Editing a nanobody against a bacterial WGR domain protein

The target is a WGR domain-containing protein from a Chromatiales bacterium, possibly just one domain of it. The site is a set of beta strands and neighbouring loops.

Target sequence: MIRWRSDDHYYLADLHQDLFGQWILLQAWGSLYSERGNLRRTPVDSKEAGLKRLRQIATRRKTRGYRLVDTTTSAPDPQGRSQ

Starting nanobody: QVQLVESGGGLVQAGGSLRLSCAASGNIYSTNIMGWYRQTPGSQRELVATIDNNNRNSAGNTNYVDSVKGRFTISGDNAKNTVYLQMSSLKPEDTAVYYCNLLQFDYRSQSFSDYWGQGTQVTVSS

Predicted structure:
């Protein structure tokens, strides 16, 4: 999982392989002060395709003045427990 | 935790209709996407339809795979954390295991949670 922040907004992206072996790009963004945000799930053809999209996202976040905050590996538990 | 309970699958003749239901229970956040996916043996699971909880008053944040547009309708009842898939004009090609999905995001912990149902079989006979 990769995290970016501006003064009042967050942007997250996570690339993982689901239980069925499909590569999935998760994205979330919104205001740090609102529980309502945006989610997107995008199946990608391969790990390499997903990494390319992550680099494009990182470039756009930097251009828009977001700073990188944290880099973690995050895969949802098959039982759905979150951390 | 979140649990997803699917119902409404079965055997139907081509041209028929079925209504799938998926009830979500547990700790469900306001920022979520629910949807239906389907899979045949030997194939990757494919999206059928999704509905975004961010638009509680309309079907404007729905998405469908092209092969079901005009035949399938996803809808939701946010008070019950339940989504429905109304399937009409069913074809043998719609035969698959249909899985309910909930993806949610906690803005406080900034974490994703992804949940899947056990699946329900839909069989469309010619």
């Amino acid at each position: 999982m990769i995290r970016w922040r501006s003064d009042d907004h967050y942007y997250l992206a996570d690339l993982h392989q689901d239980l069925f072996g499909q590569w999935i790009l998760l994205q979330a963004w919104g205001s740090l002060y609102s529980e309502r945000g945006n989610l997107r799930r995008t199946p990608v053809d391969s790990k390499e395709a997903g990494l390319k999209r992550l680099r494009q996202i990182a470039t756009r976040r930097k251009t828009r003045g977001y700073r990188l905050v944290d880099t973690t590996t995050s895969a949802p538990d098959p039982q759905g427990r979150s951390q | 935790q979140v649990q997803l309970v699917e119902s409404g699958g079965g055997l139907v003749q081509a041209g028929g209709s079925l209504r799938l239901s998926c009830a979500a229970s547990g700790n469900i956040y306001s920022t979520n996407i629910m949807g239906w996916y389907r899979q045949t043996p030997g194939s990757q699971r494919e999206l059928v339809a999704t509905i975004d909880n961010n638009n509680r008053n309309s079907a404007g944040n729905t998405n469908y795979v092209d092969s079901v547009k005009g035949r399938f309708t996803i809808s939701g009842d946010n008070a019950k954390n339940t989504v429905y898939l109304q399937m009409s004009s069913l074809k043998p090609e719609d035969t698959a295991v249909y899985y309910c999905n909930l993806l949610q995001f906690d803005y406080r912990s900034q974490s994703f949670s992804d949940y899947w149902g056990q699946g329900t079989q839909v069989t469309v006979s010619s």

On the target's strands, Tyr10, Leu12, Leu26, Ala28 and Leu39 form a largely hydrophobic patch, bordered by Arg41 and the loop from Leu32 to Gly37. The starting binder covers it mainly with Leu103, Phe105 and Phe112 of CDR3. All edits are to the binder, whose numbering is sequential.

All structures and binding outcomes here are computed predictions, not laboratory measurements.

1. Would Y107S/Y115V bind the target less well than the starting design? Result: No, it is predicted to bind about as well, and the start remains the running best. In CDR3, Ser107 gives up tyrosine's packing against target Tyr10 and Ser34 but hydrogen-bonds to the backbone of target Glu35, which may compensate. Val115 loses touch with target Gly80.

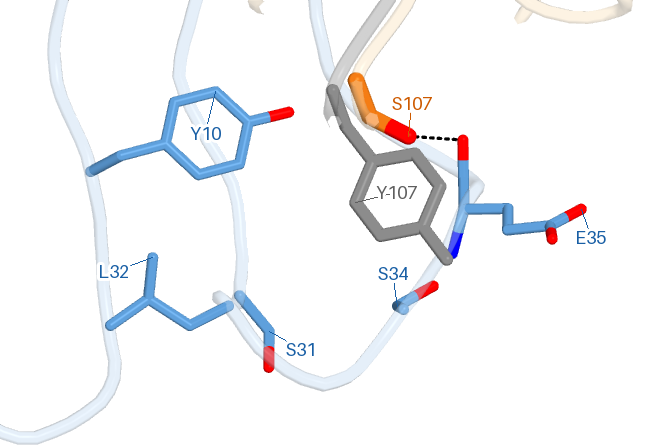
Y107S near target Tyr10, Ser34 and Glu35, with the old side chain gray, the new one orange and target residues blue. Dashes in these pictures mark polar contacts in a single prediction; the description keeps to bonds found in a majority of the models.

2. Would Y115A bind better or worse than the running best? Result: Neither; predicted binding is about the same, and the edit is not kept. Removing the ring ends its contact with target Gly80, while binder Arg108 gains a salt bridge to target Glu35. With design 1, this suggests that the ring contributes little.

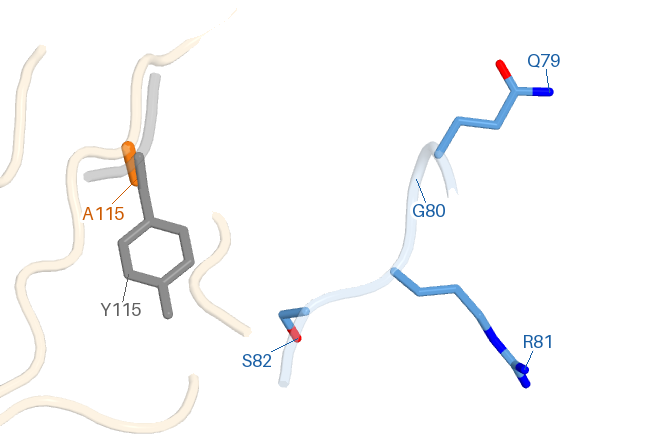
Y115A beside target Gln79, Gly80 and Arg81.

3. True or false: I33P/Y107F makes the nanobody a weaker binder. Result: True, far weaker in the prediction, so both edits are dropped. Ile33 in CDR1 had rested on target Leu39, and Tyr107 on target Tyr10, Ser34 and Glu35. The variant cannot be placed reliably, so there are no new contacts to read. Proline may distort the backbone, but neither edit is tested alone.

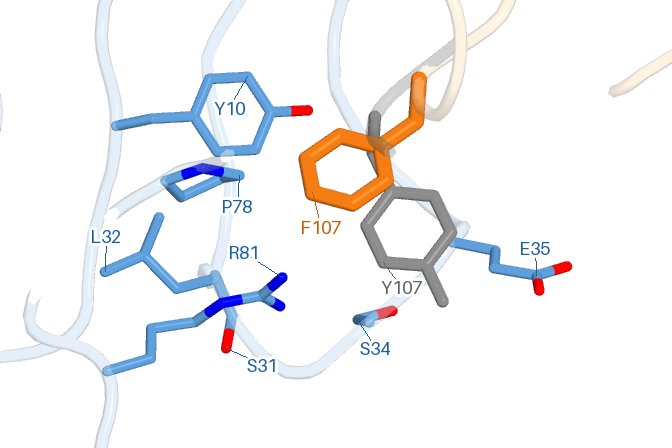
Y107F with target Tyr10, Ser34 and Glu35.

4. Up, down or flat: how does T31I/Y107R affect binding? Result: Predicted binding goes up, making this the running best. In CDR1, Ile31 gives up threonine's hydrogen bonds to the target backbone and lies against target Arg36, Gly37 and Leu39. Arg107 still meets target Tyr10 and adds hydrogen bonds to the backbone of target Leu32 and Ser34. A long hydrogen-bond donor plausibly suits this loop, though either edit could account for the gain.

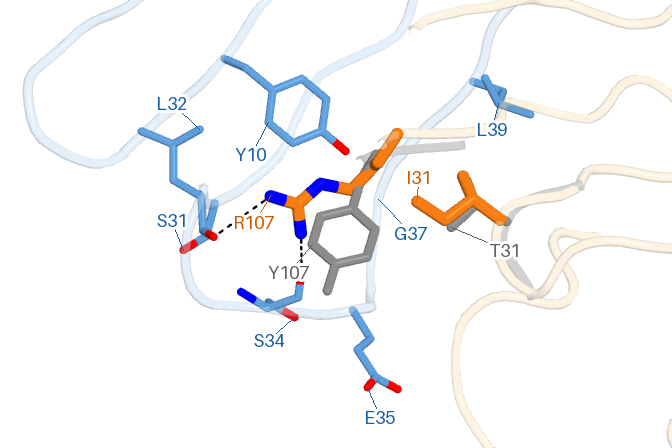
T31I/Y107R among target Tyr10, Leu32, Ser34, Gly37 and Leu39.

5. Which binds more strongly, Y29R/N32G/N54F/Q110M or the running best? Result: Neither; they look equivalent in the model, and the running best stands. The CDR1 positions 29 and 32 have little or no target contact before or after. In CDR2, Phe54 loses asparagine's hydrogen bond to the backbone of target Gly37. In CDR3, Met110 trades a hydrogen bond to target Arg3 for packing against target Tyr10. Gains and losses may cancel.

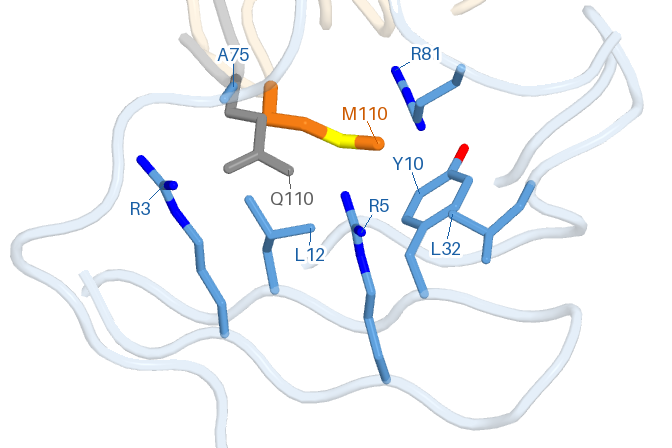
Q110M near target Arg3, Tyr10 and Leu12.

6. Would I33W/F105I bind less well than the running best? Result: Yes, it is predicted to bind far less well and is discarded. Phe105 had spanned target Tyr10, Leu12, Ala28 and Leu39, of which Ile105 reaches only Ala28. Trp33 meets target Leu39 as isoleucine did. Uncovering the hydrophobic patch is a likely cause, although tryptophan's bulk may also matter.

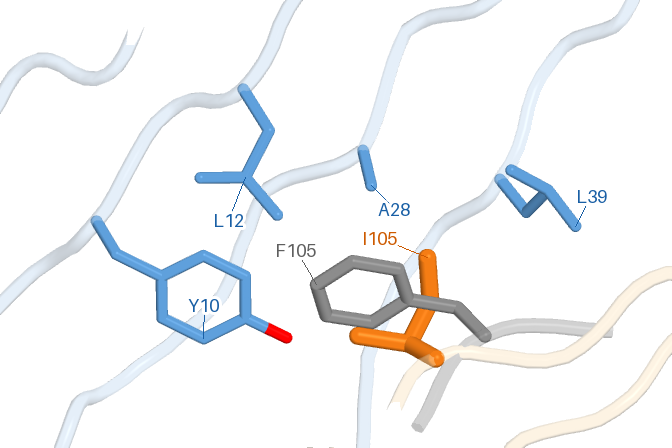
F105I with target Tyr10, Leu12, Ala28 and Leu39.

7. Would L103W/Q110I bind better or worse than the running best? Result: Far worse, by prediction, and neither edit is kept. Leu103 had sat against target Leu26 and Leu39, and Gln110 had hydrogen-bonded to target Arg3. No dependable binding arrangement emerges for the variant. Tryptophan may be too large for leucine's space, but its effect cannot be separated from that of Q110I.

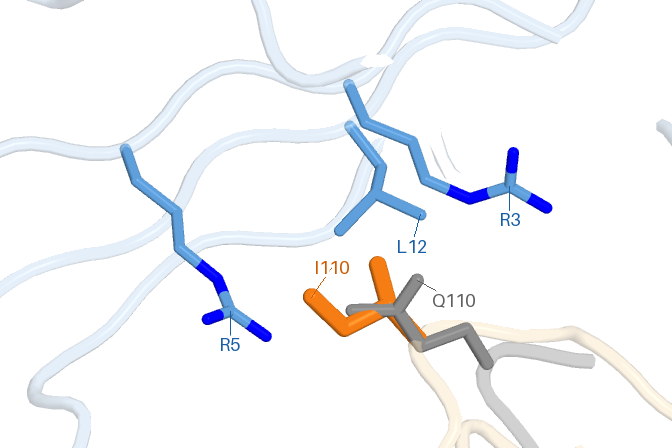
Q110I beside target Arg3, Arg5 and Leu12.

8. True or false: D114E weakens binding. Result: False; modelled binding is stronger, and this becomes the running best. Both acids at this CDR3 position form a salt bridge with target Arg41, but glutamate also packs against it. As the only edit, it earns the credit: its extra methylene probably lets it lie alongside the arginine while keeping the charges paired.

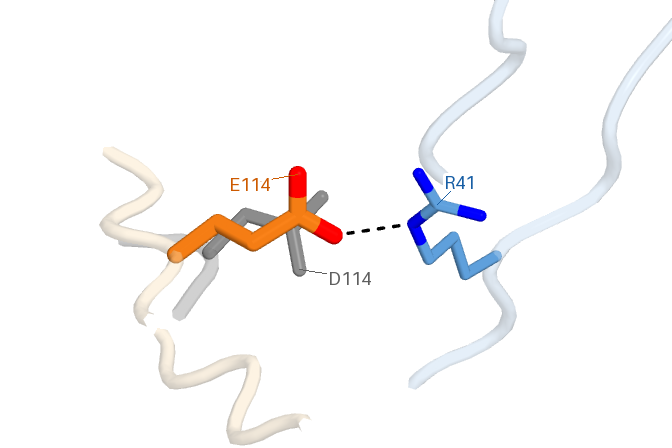
D114E next to target Arg41.

9. Does N101F/F112N send binding up or down, or leave it flat? Result: Sharply down in the prediction, so the pair is dropped. Phe112 had covered target Met1, Asp14, Leu26, Gln27, Ala28 and Leu39; small, polar Asn112 retains only Leu26. Phe101, also in CDR3, makes fuller contact with target Arg41 than asparagine did. The lost aromatic cover is the likelier cause.

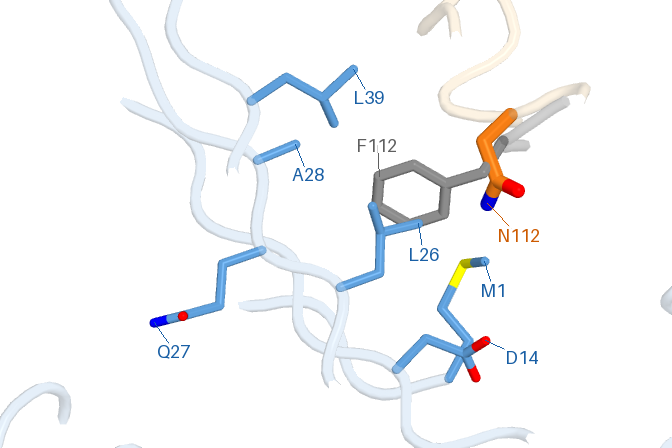
F112N among target Met1, Asp14, Leu26, Ala28 and Leu39.

10. Rank Y29F/Q110M against the running best: which binds more strongly? Result: Neither; their computed binding is similar, so nothing is carried forward. Position 29 has no lasting target contact with either ring. Met110 again exchanges the hydrogen bond to target Arg3 for nonpolar contact with target Tyr10 and Leu12, apparently an even trade.

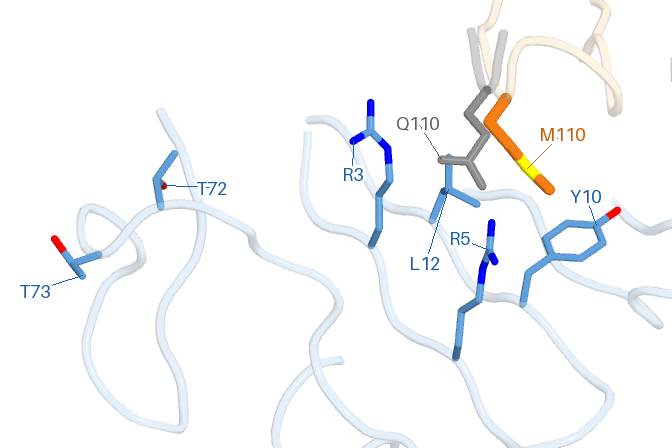
Q110M alongside target Arg3, Tyr10 and Leu12.

11. Would M34V/N55G/D106S/Q110M bind less well than the running best? Result: No, it is expected to bind better and becomes the running best. Positions 34 (CDR1), 55 (CDR2) and 106 (CDR3) do not steadily touch the target before or after, and Met110 repeats a trade that earlier brought no gain. Nearby, binder Ile33 now reaches target Arg40, and binder Asn54 pairs backbone to backbone with target Gly37. The binder's loops may settle differently, but the contacts single out no edit.

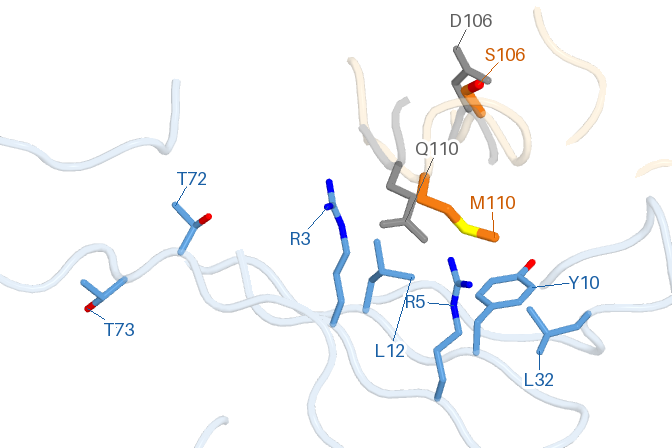
Q110M/D106S near target Arg3, Tyr10, Leu12 and Leu32.

12. Would N54F/F105N/S111I/E114K bind better or worse than the running best? Result: Predicted binding is far worse, and the edits are rejected. The variant has no trustworthy placement, so only the old contacts offer clues. Asn54 had bonded to target Gly37, and Ser111 in CDR3 had grazed target Met1. Asn105 removes a ring from the hydrophobic patch, while Lys114 puts a positive charge where an acid had paired with target Arg41. Either could be costly.

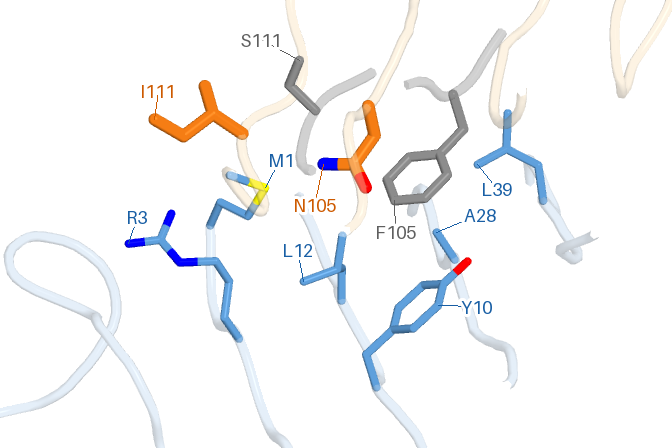
F105N/S111I with target Met1, Tyr10, Leu12, Ala28 and Leu39.

13. True or false: I33V/N101S/F105T/S109I gives a weaker binder. Result: True, it is modelled as weaker and is not kept. Thr105 only skims the patch that phenylalanine covered, which may explain the decline. Val33 also keeps target Leu39 but loses Arg40, and Ser101 loses a faint contact with target Arg41. Position 109 in CDR3 has no stable contact either way.

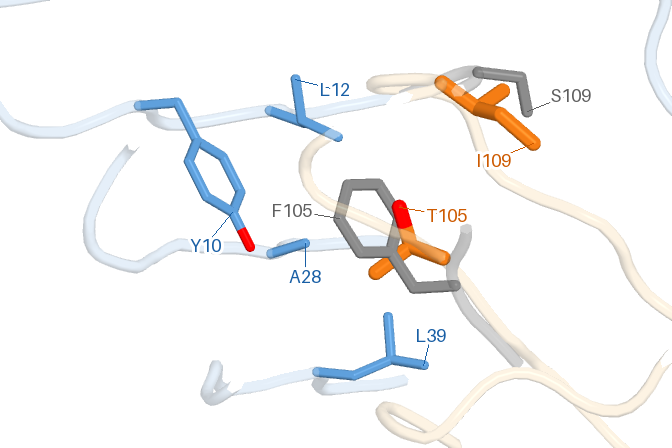
F105T/S109I with target Tyr10, Leu12, Ala28 and Leu39.

14. Up, down or flat: what does R107Q/S109N do to binding? Result: Up, according to the prediction, and this is now the running best. Arg107 had leaned on target Tyr10 and bonded to the backbone of target Leu32 and Ser34. Gln107 hydrogen-bonds to target Tyr10 and the backbone of target Ser34 and Arg36, and rests against Glu35 between them. An amide, both donor and acceptor, may fit this loop better. Asn109 makes no lasting contact, though an indirect contribution is possible.

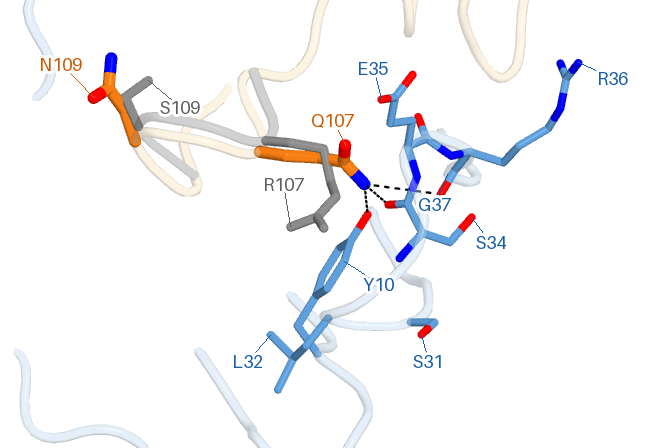
R107Q/S109N near target Tyr10, Ser34, Glu35 and Arg36.

15. Which binds more strongly, I33D/S113L or the running best? Result: The running best, by a wide predicted margin, so it stays. Asp33 gains a salt bridge to target Arg41 but gives up isoleucine's packing against target Leu39 and Arg40. In CDR3, Leu113 loses serine's slight contact with target Arg81. A charge pair seems a poor replacement for nonpolar contact here, perhaps because burying an acid strips away its water.

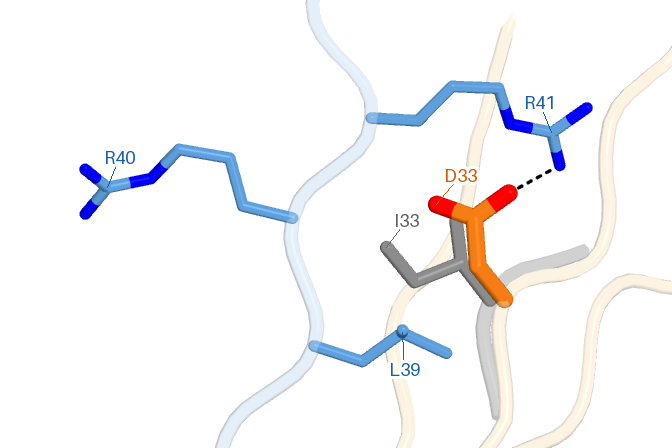
I33D beside target Leu39, Arg40 and Arg41.

16. Would F112W/S113E bind less well than the running best? Result: Yes, far less well in the model, and the pair is dropped. Trp112 keeps most of phenylalanine's partners and adds target Ala13, but both it and binder Ile31 lose target Leu39. Glu113 no longer brushes target Arg81. The larger ring may disturb the fit, although position 113 also changes in design 15 and could share the blame.

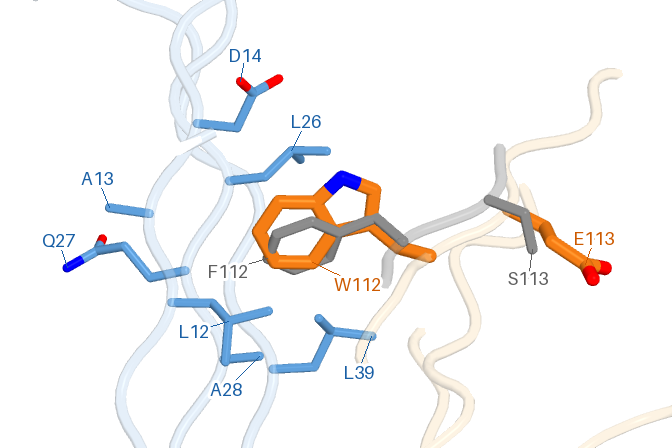
F112W/S113E with target Leu12, Ala13, Leu26 and Leu39.

17. Would N54F/Q107Y/M110Q/E114D bind better or worse than the running best? Result: Far worse, as computed, so the running best is unchanged. Phe54 loses the hydrogen bonds to target Arg36 and Gly37. Tyr107 replaces glutamine's network with contacts to target Tyr10 and Leu32, Gln110 keeps only target Leu12, and Asp114 retains the salt bridge. These last three edits restore starting residues, so the decline probably reflects several losses together.

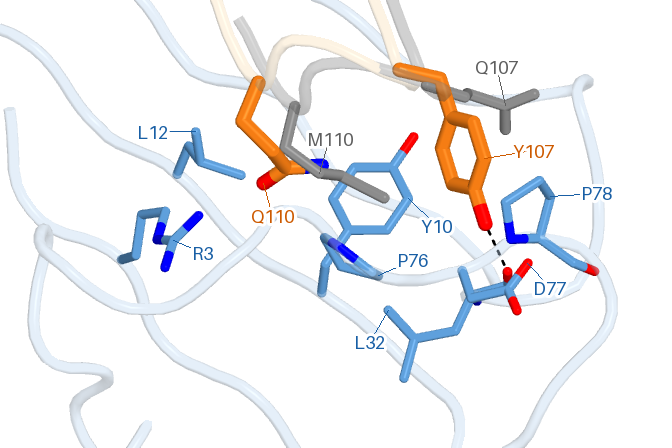
Q107Y/M110Q near target Arg3, Tyr10, Leu12 and Leu32.

The overall best is design 14, which carries T31I/M34V/N55G/D106S/Y107Q/S109N/Q110M/D114E relative to the start. It is predicted to bind far better than the starting nanobody, and its interface is modelled with confidence.

Final sequence: QVQLVESGGGLVQAGGSLRLSCAASGNIYSINIVGWYRQTPGSQRELVATIDNNGRNSAGNTNYVDSVKGRFTISGDNAKNTVYLQMSSLKPEDTAVYYCNLLQFSQRNMSFSEYWGQGTQVTVSS

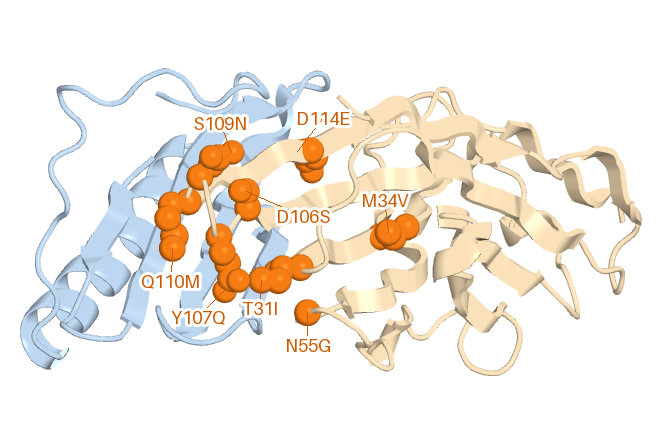
The whole final complex, with the target pale blue, the binder pale orange and side chains that differ from the start as orange spheres.

What does this target want from a binder? The predictions favor closely fitted hydrophobic cover over its strands: binder Phe105 and Phe112, supported by Leu103, Ile33 and Ile31, all touching target Leu39. Binder Met110 extends that cover, though it shows no clear benefit of its own.

Around this core, they favor specific polar partners: glutamate at binder position 114 for target Arg41, and glutamine at 107 for target Tyr10 and the nearby loop backbone. Binder Asn54 also bonds to that loop, although one design loses it without net cost, and the ring of binder Tyr115 appears dispensable.

The predictions argue against smaller or polar residues at binder position 105, asparagine or tryptophan at 112, tryptophan at 103, proline, tryptophan or aspartate at 33, and lysine at 114. Each of these cautions is inferred from designs that combine edits.